The target was the archaeal large ribosomal subunit protein eL30.

Target sequence: MDMDRALKIAMRTGKVLLGAKEAIKSIKRGQAKVVVVASNCPSWIKEKLEGVKVIEYDGLNTELGPACGKPFAVSVLTIVDPGESGLVKGKEG

Starting nanobody, numbered sequentially along its chain: QVQLVESGGGPVEAGGSLRLSCAASGRTSSIDAMAWFRQAPGKEREFLSVLIEDLNFTSIADSVKGRFTMSRDPAKITVYLQMNGLKPEDTAVYYCAASRRSRYLRYTSPSQYDDWGQGTQVTVSS

Predicted starting complex, target first:
Amino acid sequence: MDMDRALKIAMRTGKVLLGAKEAIKSIKRGQAKVVVVASNCPSWIKEKLEGVKVIEYDGLNTELGPACGKPFAVSVLTIVDPGESGLVKGKEG
Amino acid sequence: QVQLVESGGGPVEAGGSLRLSCAASGRTSSIDAMAWFRQAPGKEREFLSVLIEDLNFTSIADSVKGRFTMSRDPAKITVYLQMNGLKPEDTAVYYCAASRRSRYLRYTSPSQYDDWGQGTQVTVSS
């Protein structure tokens, strides 16, 4: 399944948080399963995303937003519940 | 350590198809992602596609989208690259690569990959 399609399914059927602040909070609460960052995500944000798997999307924040079905730029998104997307196979890591 | 062996390369006429295979052996449980790259004469290695083990999907480079498809054996020890509509510009050595488990994965970067196959030559004649 293409990543853009999987992200849209997770947005619809699961729980996805947008933004660096929400990502950091969800990591502290142990809720974050995986974090996806845009290729132009600032390094100071990425440094705060410890304790979770991070995947760098092959695209700018202006591409990641539409990839997850939003009309605005997204630098960081967090999968809390993948829903029906298959994005996370369920092992803690 | 993981050993990767590519196969399925060779000469093919323009418009033709090839299916490349990459068999992984060794400590395969440590693999986080498997990818295909290619290197044409005089050029840098180009990312083609990736399969991320914990995420049940693939990403494919825009340059080959619609023509190349990455897949895997259900047993998860072999990955494939199906190449259709081949062009002379696709002539290159094709490499399979594996990344070990990490917390940060930049899958388009060759430096992210710990283990590489020896490559298989694909030559597309016009």
């Amino acid at each position: 399944m293409d990543m853009d399609r999987a992200l849209k399914i997770a947005m619809r059927t699961g729980k996805v948080l947008l933004g660096a602040k929400e990502a950091i909070k969800s990591i502290k609460r142990g809720q974050a399963k995986v974090v996806v960052v845009a290729s132009n995500c600032p390094s100071w944000i990425k440094e705060k995303l410890e304790g979770v798997k991070v995947i760098e999307y092959d695209g700018l924040n202006t591409e990641l937003g539409p990839a997850c079905g939003k009309p605005f730029a997204v630098s960081v998104l967090t999968i809390v519940d993948p829903g029906e997307s298959g994005l996370v196979k369920g092992k803690e890591g | 350590q993981v050993q990767l062996v590519e196969s399925g390369g060779g000469p093919v006429e323009a418009g033709g198809s090839l299916r490349l295979s990459c068999a992984a052996s060794g400590r395969t449980s440590s693999i986080d992602a498997m990818a295909w790259f290619r290197q044409a004469p005089g050029k840098e290695r180009e990312f083609l596609s990736v399969l991320i083990e914990d995420l049940n999907f693939t990403s494919i480079a825009d340059s080959v989208k619609g023509r190349f498809t990455m897949s895997r054996d259900p047993a998860k020890i072999t990955v494939y690259l199906q190449m259709n509509g081949l062009k002379p510009e696709d002539t290159a050595v094709y490499y399979c690569a594996a990344s070990r488990r990490s917390r940060y994965l930049r899958y388009t970067s060759p430096s992210q990959y710990d283990d590489w196959g020896q490559g298989t030559q694909v030559t597309v004649s016009s």

The structures and binding effects that follow are all computed predictions, and experiments might show something different.

## Tyr104Ser/Tyr107Asn

We began in the binder's CDR3 loop. Tyr104 lay against the target's Val37, Lys46, Val54 and Glu56, hydrogen bonding to Glu56, while Tyr107 rested on the target's Ile55 and Asp58, bonding to the Asp58 backbone.

Carrying Tyr104Ser/Tyr107Asn, the binder was predicted to attach far less firmly. No reliable pose emerged. Small polar side chains probably could not cover the surface that the rings had.

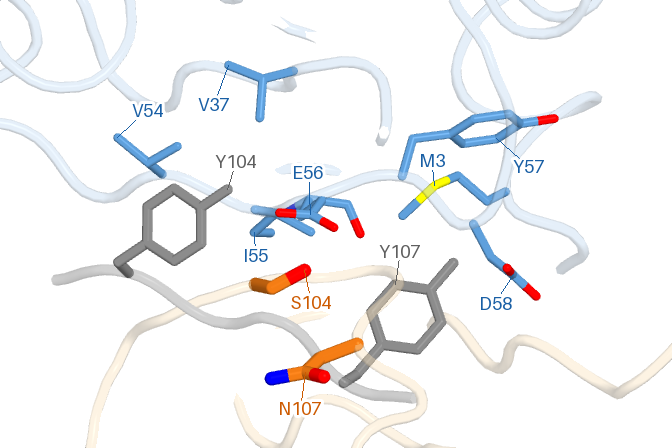
Tyr104Ser/Tyr107Asn overlaid on the earlier pose near target Val54, Ile55 and Asp58, with old side chains gray, new ones orange and target residues blue. Here and below, any dashes link polar atoms that lie close in one sampled model; a bond that most other predictions lack is treated as absent in the text.

## Arg103Ile/Tyr107Val

This variant replaced Tyr107 along with CDR3's Arg103, which paired backbone to backbone with the target's Val54.

Think of Arg103Ile/Tyr107Val as a steep downgrade to predicted binding. Its placement was uncertain. Isoleucine keeps the backbone groups, so I suspected the missing tyrosine, though either swap could have mattered.

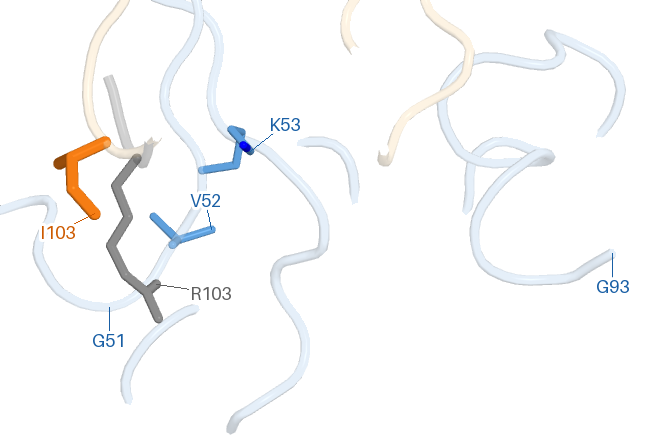
Arg103Ile beside target Gly51, Val52 and Lys53.

## Asp32Glu

In CDR1, Asp32 formed a salt bridge with the target's Lys53.

Following Asp32Glu, the modelled complex was more stable, and this variant became the parent sequence. The longer acid kept the bridge. Elsewhere, the binder's Ile52 and Leu55 left target Ile55, and its Asp62 approached the like-charged target Glu63, so the contacts did not explain the gain.

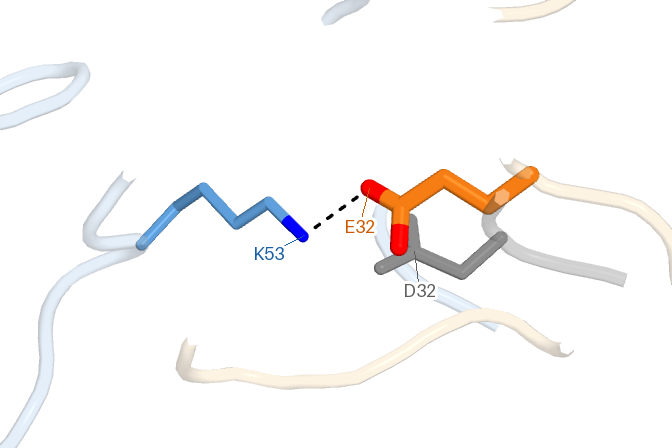
Asp32Glu with target Lys53.

## Tyr107Leu

Here only the binder's Tyr107 changed, the ring lying on target Ile55 and Asp58.

The Tyr107Leu variant was predicted to bind much less tightly than the parent sequence. It found no dependable pose. Hydrophobicity alone was apparently insufficient, since leucine offers neither a flat ring nor a hydroxyl.

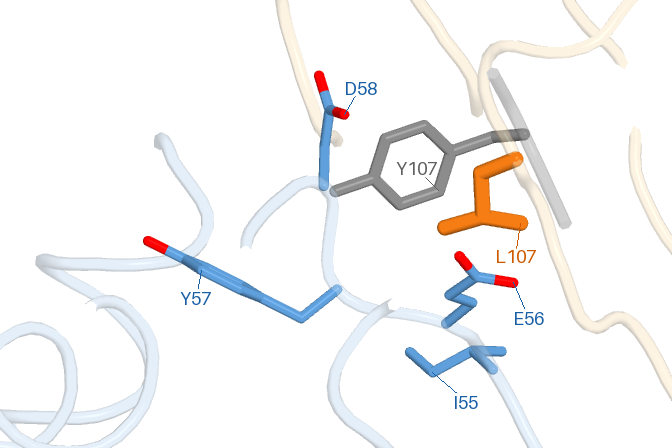
Tyr107Leu beside target Ile55 through Asp58.

## Glu32His

We returned to CDR1, where Glu32 held the salt bridge to target Lys53.

The binder bearing Glu32His engaged the target less tightly than the parent sequence in the prediction. Histidine made no lasting contact, and the binder's Asp54 took up Lys53 instead. A largely neutral ring was presumably a poorer partner for lysine than an acid.

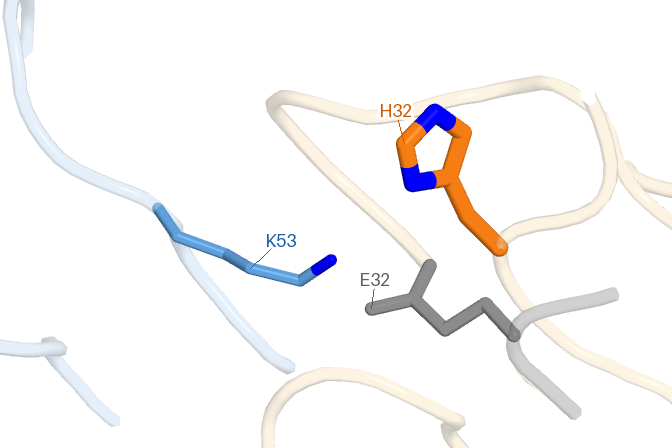
Glu32His near target Lys53.

## Ile52Tyr/Phe57Arg

In CDR2, Ile52 now had no consistent partner, while Phe57 nestled against the target's Met1, Ala6, Ser85 and Gly86.

With Ile52Tyr/Phe57Arg, the binder was expected to hold on far less firmly. The pose was unresolved. Arginine may have put charge on a mostly nonpolar patch, or tyrosine may have crowded the interface.

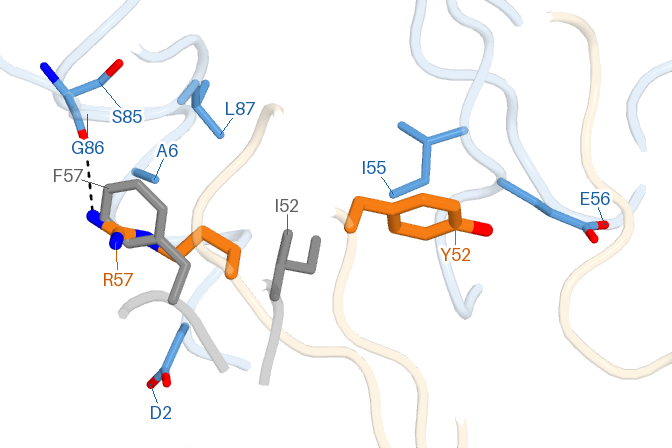
Ile52Tyr/Phe57Arg near target Ala6, Ile55 and Leu87.

## Tyr104Phe/Tyr107Phe

These swaps removed just the hydroxyls from the CDR3 tyrosines, which hydrogen bonded to target Glu56 and the Asp58 backbone, respectively.

Tyr104Phe/Tyr107Phe amounted to a major downgrade in computed binding. Even with both rings retained, there was no trustworthy pose. That suggested at least one hydroxyl mattered, without telling us which.

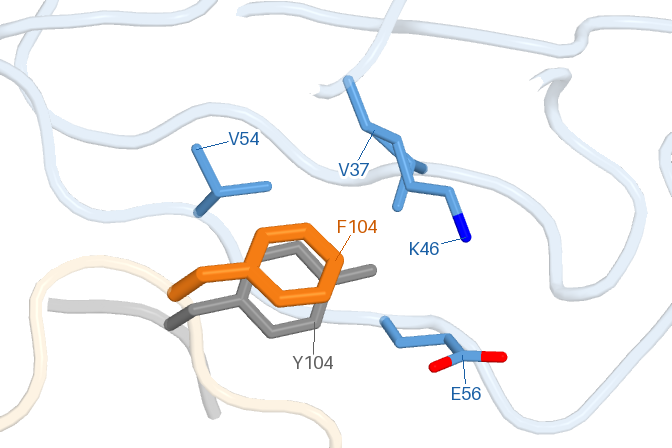
Tyr104Phe among target Val37, Lys46, Val54 and Glu56.

## Phe57Ile/Tyr107Arg

Next came the binder's Phe57, on the patch around target Met1 and Ala6, together with Tyr107, on target Ile55 and Asp58.

After Phe57Ile/Tyr107Arg, the predicted complex was much less stable. No convincing arrangement appeared. Arginine might seem a natural partner for Asp58, but it likely could not reproduce the tyrosine's fit. Isoleucine's share remained unknown.

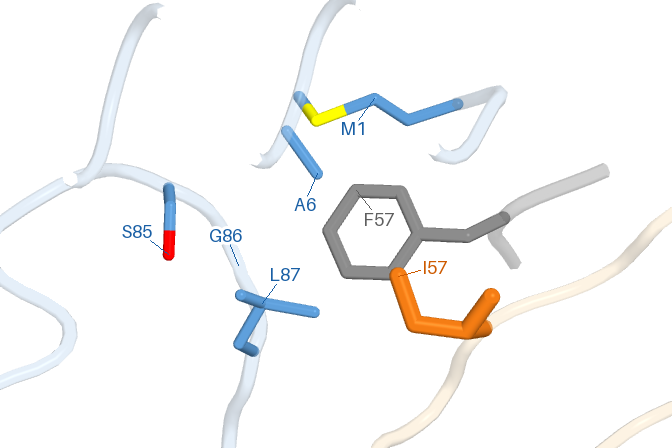
Phe57Ile beside target Met1, Ala6 and Leu87.

## Arg101Asp/Thr108Ser

In CDR3, Arg101 only grazed the target's Gly93, and Thr108 leaned on the target's Asp58.

The Arg101Asp/Thr108Ser variant bound less tightly than the parent sequence, according to the model. Asp101 found no regular partner, while Ser108 stayed against Asp58 and added a hydrogen bond to it. That bond was evidently not enough, perhaps because of the charge reversal or the lost methyl group.

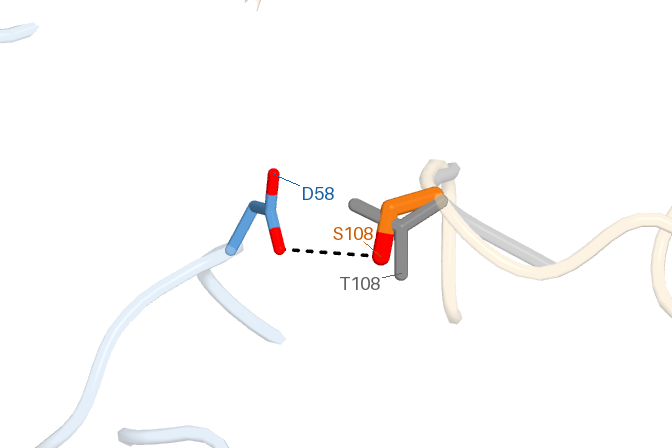
Thr108Ser with target Asp58.

## Phe57Ser/Tyr107Leu

This variant again replaced the binder's Phe57, beside target Met1 and Ala6, and its Tyr107, bonded to the target's Asp58 backbone.

Bearing Phe57Ser/Tyr107Leu, the binder was predicted to engage far less tightly than the parent sequence. Ser57 touched only target Met3, and Leu107 kept Ile55 but lost Asp58. Tyr107Leu had already been costly alone, so serine was not necessarily to blame.

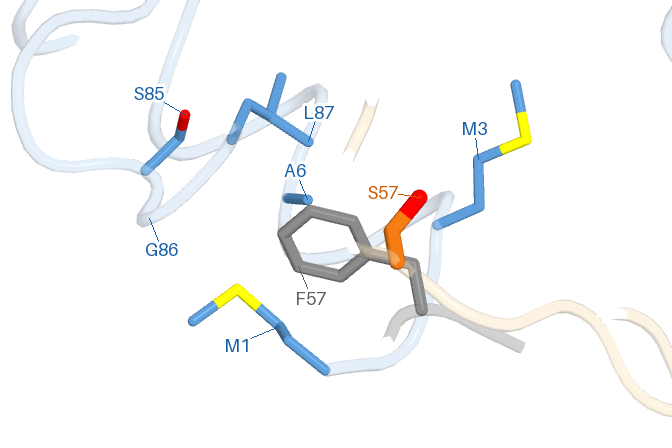
Phe57Ser near target Met1, Met3 and Ala6.

## Asn56Val

CDR2's Asn56 made a backbone-to-backbone hydrogen bond with the target's Met1.

Carrying Asn56Val, the modelled binder attached much less firmly. The pose shifted: Val56 bonded to the target's Gly86 backbone and pressed against Gly86 and Lys89, while the binder's Phe57 and Thr58 lost Met1. Branched valine may have disfavored a loop shape that asparagine allowed.

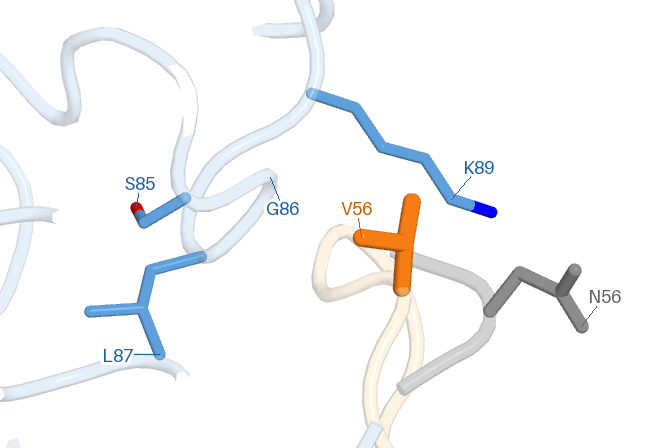
Asn56Val near target Gly86 and Lys89, with the old binder overlaid on the new pose.

## Leu55Met/Thr108Trp

CDR2's Leu55 touched the target's Leu87, and CDR3's Thr108 sat against the target's Asp58.

Think of Leu55Met/Thr108Trp as an upgrade to predicted binding, and as our new parent sequence. Met55 reached both Ile55 and Leu87 on the target. Trp108 spread over target Glu56 and Asp58, hydrogen bonding to the Glu56 backbone. Flexible methionine and the broad indole plausibly filled more of the interface, though their contributions were not separated.

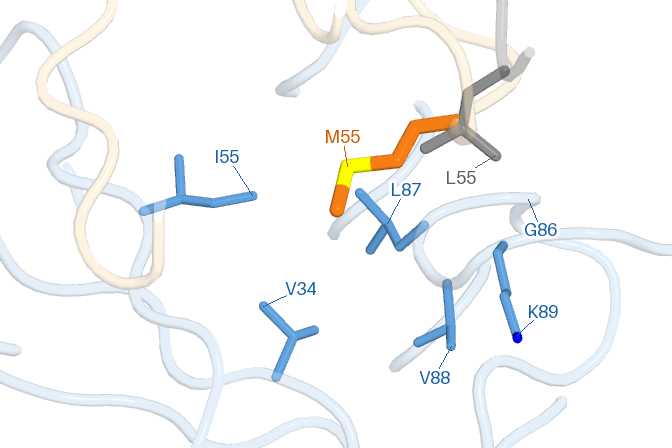
Leu55Met among target Val34, Ile55 and Leu87.

## Glu32Asp/Phe57Leu

The binder's Glu32 still bridged to target Lys53, and its Phe57 now contacted target Met1, Met3 and Leu87.

Following Glu32Asp/Phe57Leu, the computed complex was more stable, so both swaps entered the parent sequence. The restored Asp32 kept the bridge, and Leu57 kept Met3 and Leu87. The binder's Phe47, Ile52 and Arg103 gained packing on target Asp58, Ile55 and Val52, respectively. Perhaps the smaller leucine let the binder settle closer, but neither swap was tested alone here.

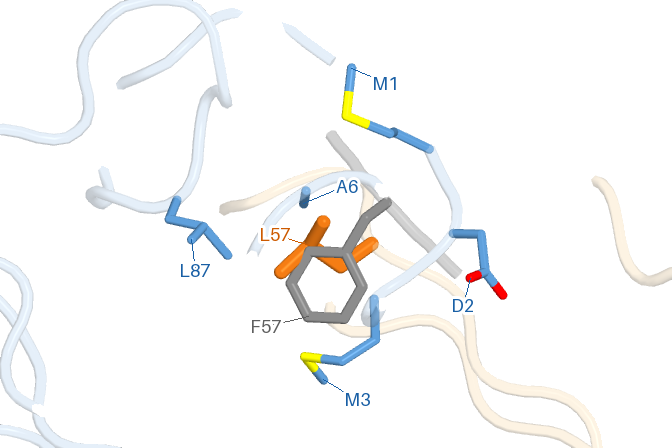
Phe57Leu near target Met1, Met3 and Leu87.

## Asp32Glu/Tyr107Phe

Asp32 paired with target Lys53. The binder's Tyr107 by now spanned target Met3 and Ile55 through Asp58, retaining its bond to the Asp58 backbone.

For Asp32Glu/Tyr107Phe, predicted binding was far weaker than for the parent sequence. Phe107 touched only Ile55 and Asp58, without the hydrogen bond, and Glu32 lost Lys53. Since glutamate had served well earlier, the missing hydroxyl seemed the likelier cause, though the lost bridge may have contributed.

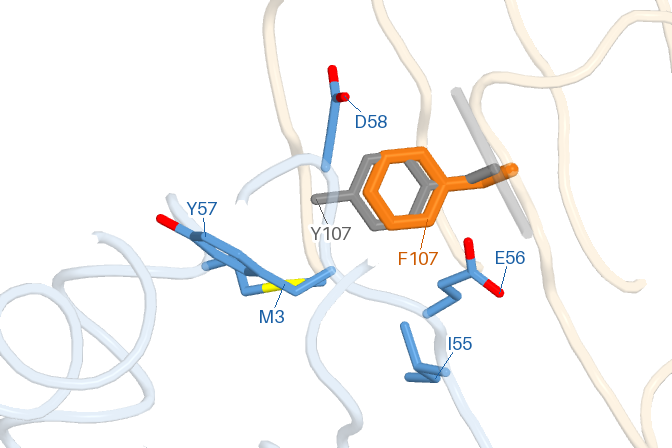
Tyr107Phe beside target Met3 and Ile55 through Asp58.

## Ile52Lys/Arg106Leu

CDR2's Ile52 lay on the target's Ile55, and CDR3's Arg106 lay along the target's Glu56.

The binder bearing Ile52Lys/Arg106Leu was expected to engage much less tightly than the parent sequence. It could not be placed reliably. One swap brought charge to a hydrophobic contact and the other removed positive charge beside an acid, so either could have hurt.

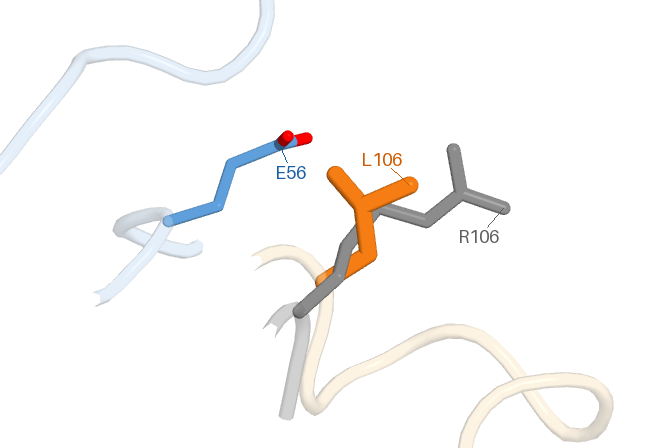
Arg106Leu near target Glu56, with the variant overlaid on the earlier pose.

## Tyr107Asp

This swap concerned the binder's Tyr107 alone, stretched from target Met3 across to Asp58.

With Tyr107Asp, the binder was predicted to attach far less firmly. No credible pose remained. Aspartate gave up the ring and the hydroxyl, and its charge probably repelled target Glu56 and Asp58.

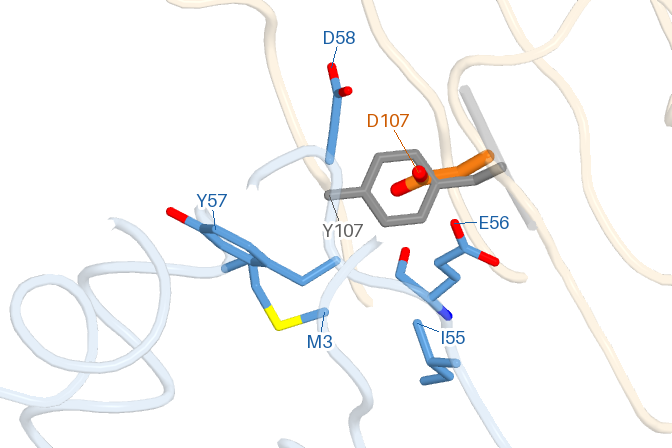
Tyr107Asp beside target Met3 and Ile55 through Asp58.

## What the predictions favored

The best design carried Leu55Met/Phe57Leu/Thr108Trp, with Asp32 back in place. Its predicted binding was far better than the starting nanobody's, and its interface was modelled with confidence.

Final sequence: QVQLVESGGGPVEAGGSLRLSCAASGRTSSIDAMAWFRQAPGKEREFLSVLIEDMNLTSIADSVKGRFTMSRDPAKITVYLQMNGLKPEDTAVYYCAASRRSRYLRYWSPSQYDDWGQGTQVTVSS

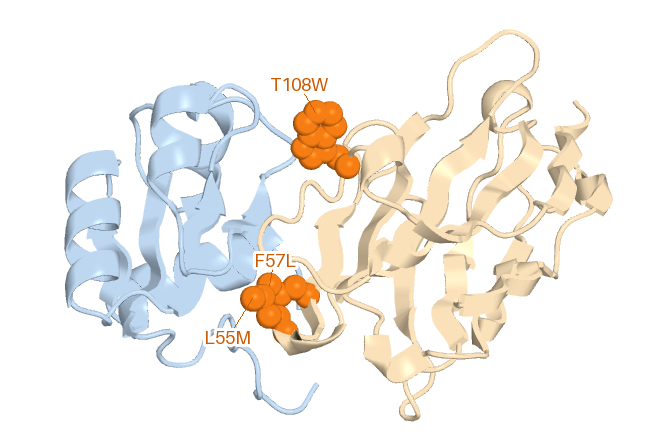
The whole final complex, with the target pale blue, the binder pale orange and side chains that differ from the start as orange spheres.

The predictions favored a CDR3 that paired with the target's Val54 to Glu56 strand through the backbones of Arg103 and Leu105. Tyrosine at binder position 107 was the clearest preference, likely for both its ring and its hydroxyl, since every variant replacing it fared far worse. Tyr104 and Arg106, both against target Glu56, looked worth keeping, and tryptophan suited position 108, over target Ser39, Glu56 and Asp58. Those three were only changed alongside other swaps.

In CDR2, the favored side chains were nonpolar: Ile52, Met55 and Leu57 together covered the target's Met3, Val34, Ile55 and Leu87. The backbones of the binder's Asn56 and Thr58 held the target's N-terminus. In CDR1, position 32 did best with an acid facing target Lys53, and the preferred length may have depended on the surrounding swaps.

The predictions argued against replacing Tyr107, putting valine at binder position 56 or histidine at 32, and, more tentatively, bringing charge into CDR2's hydrophobic contacts.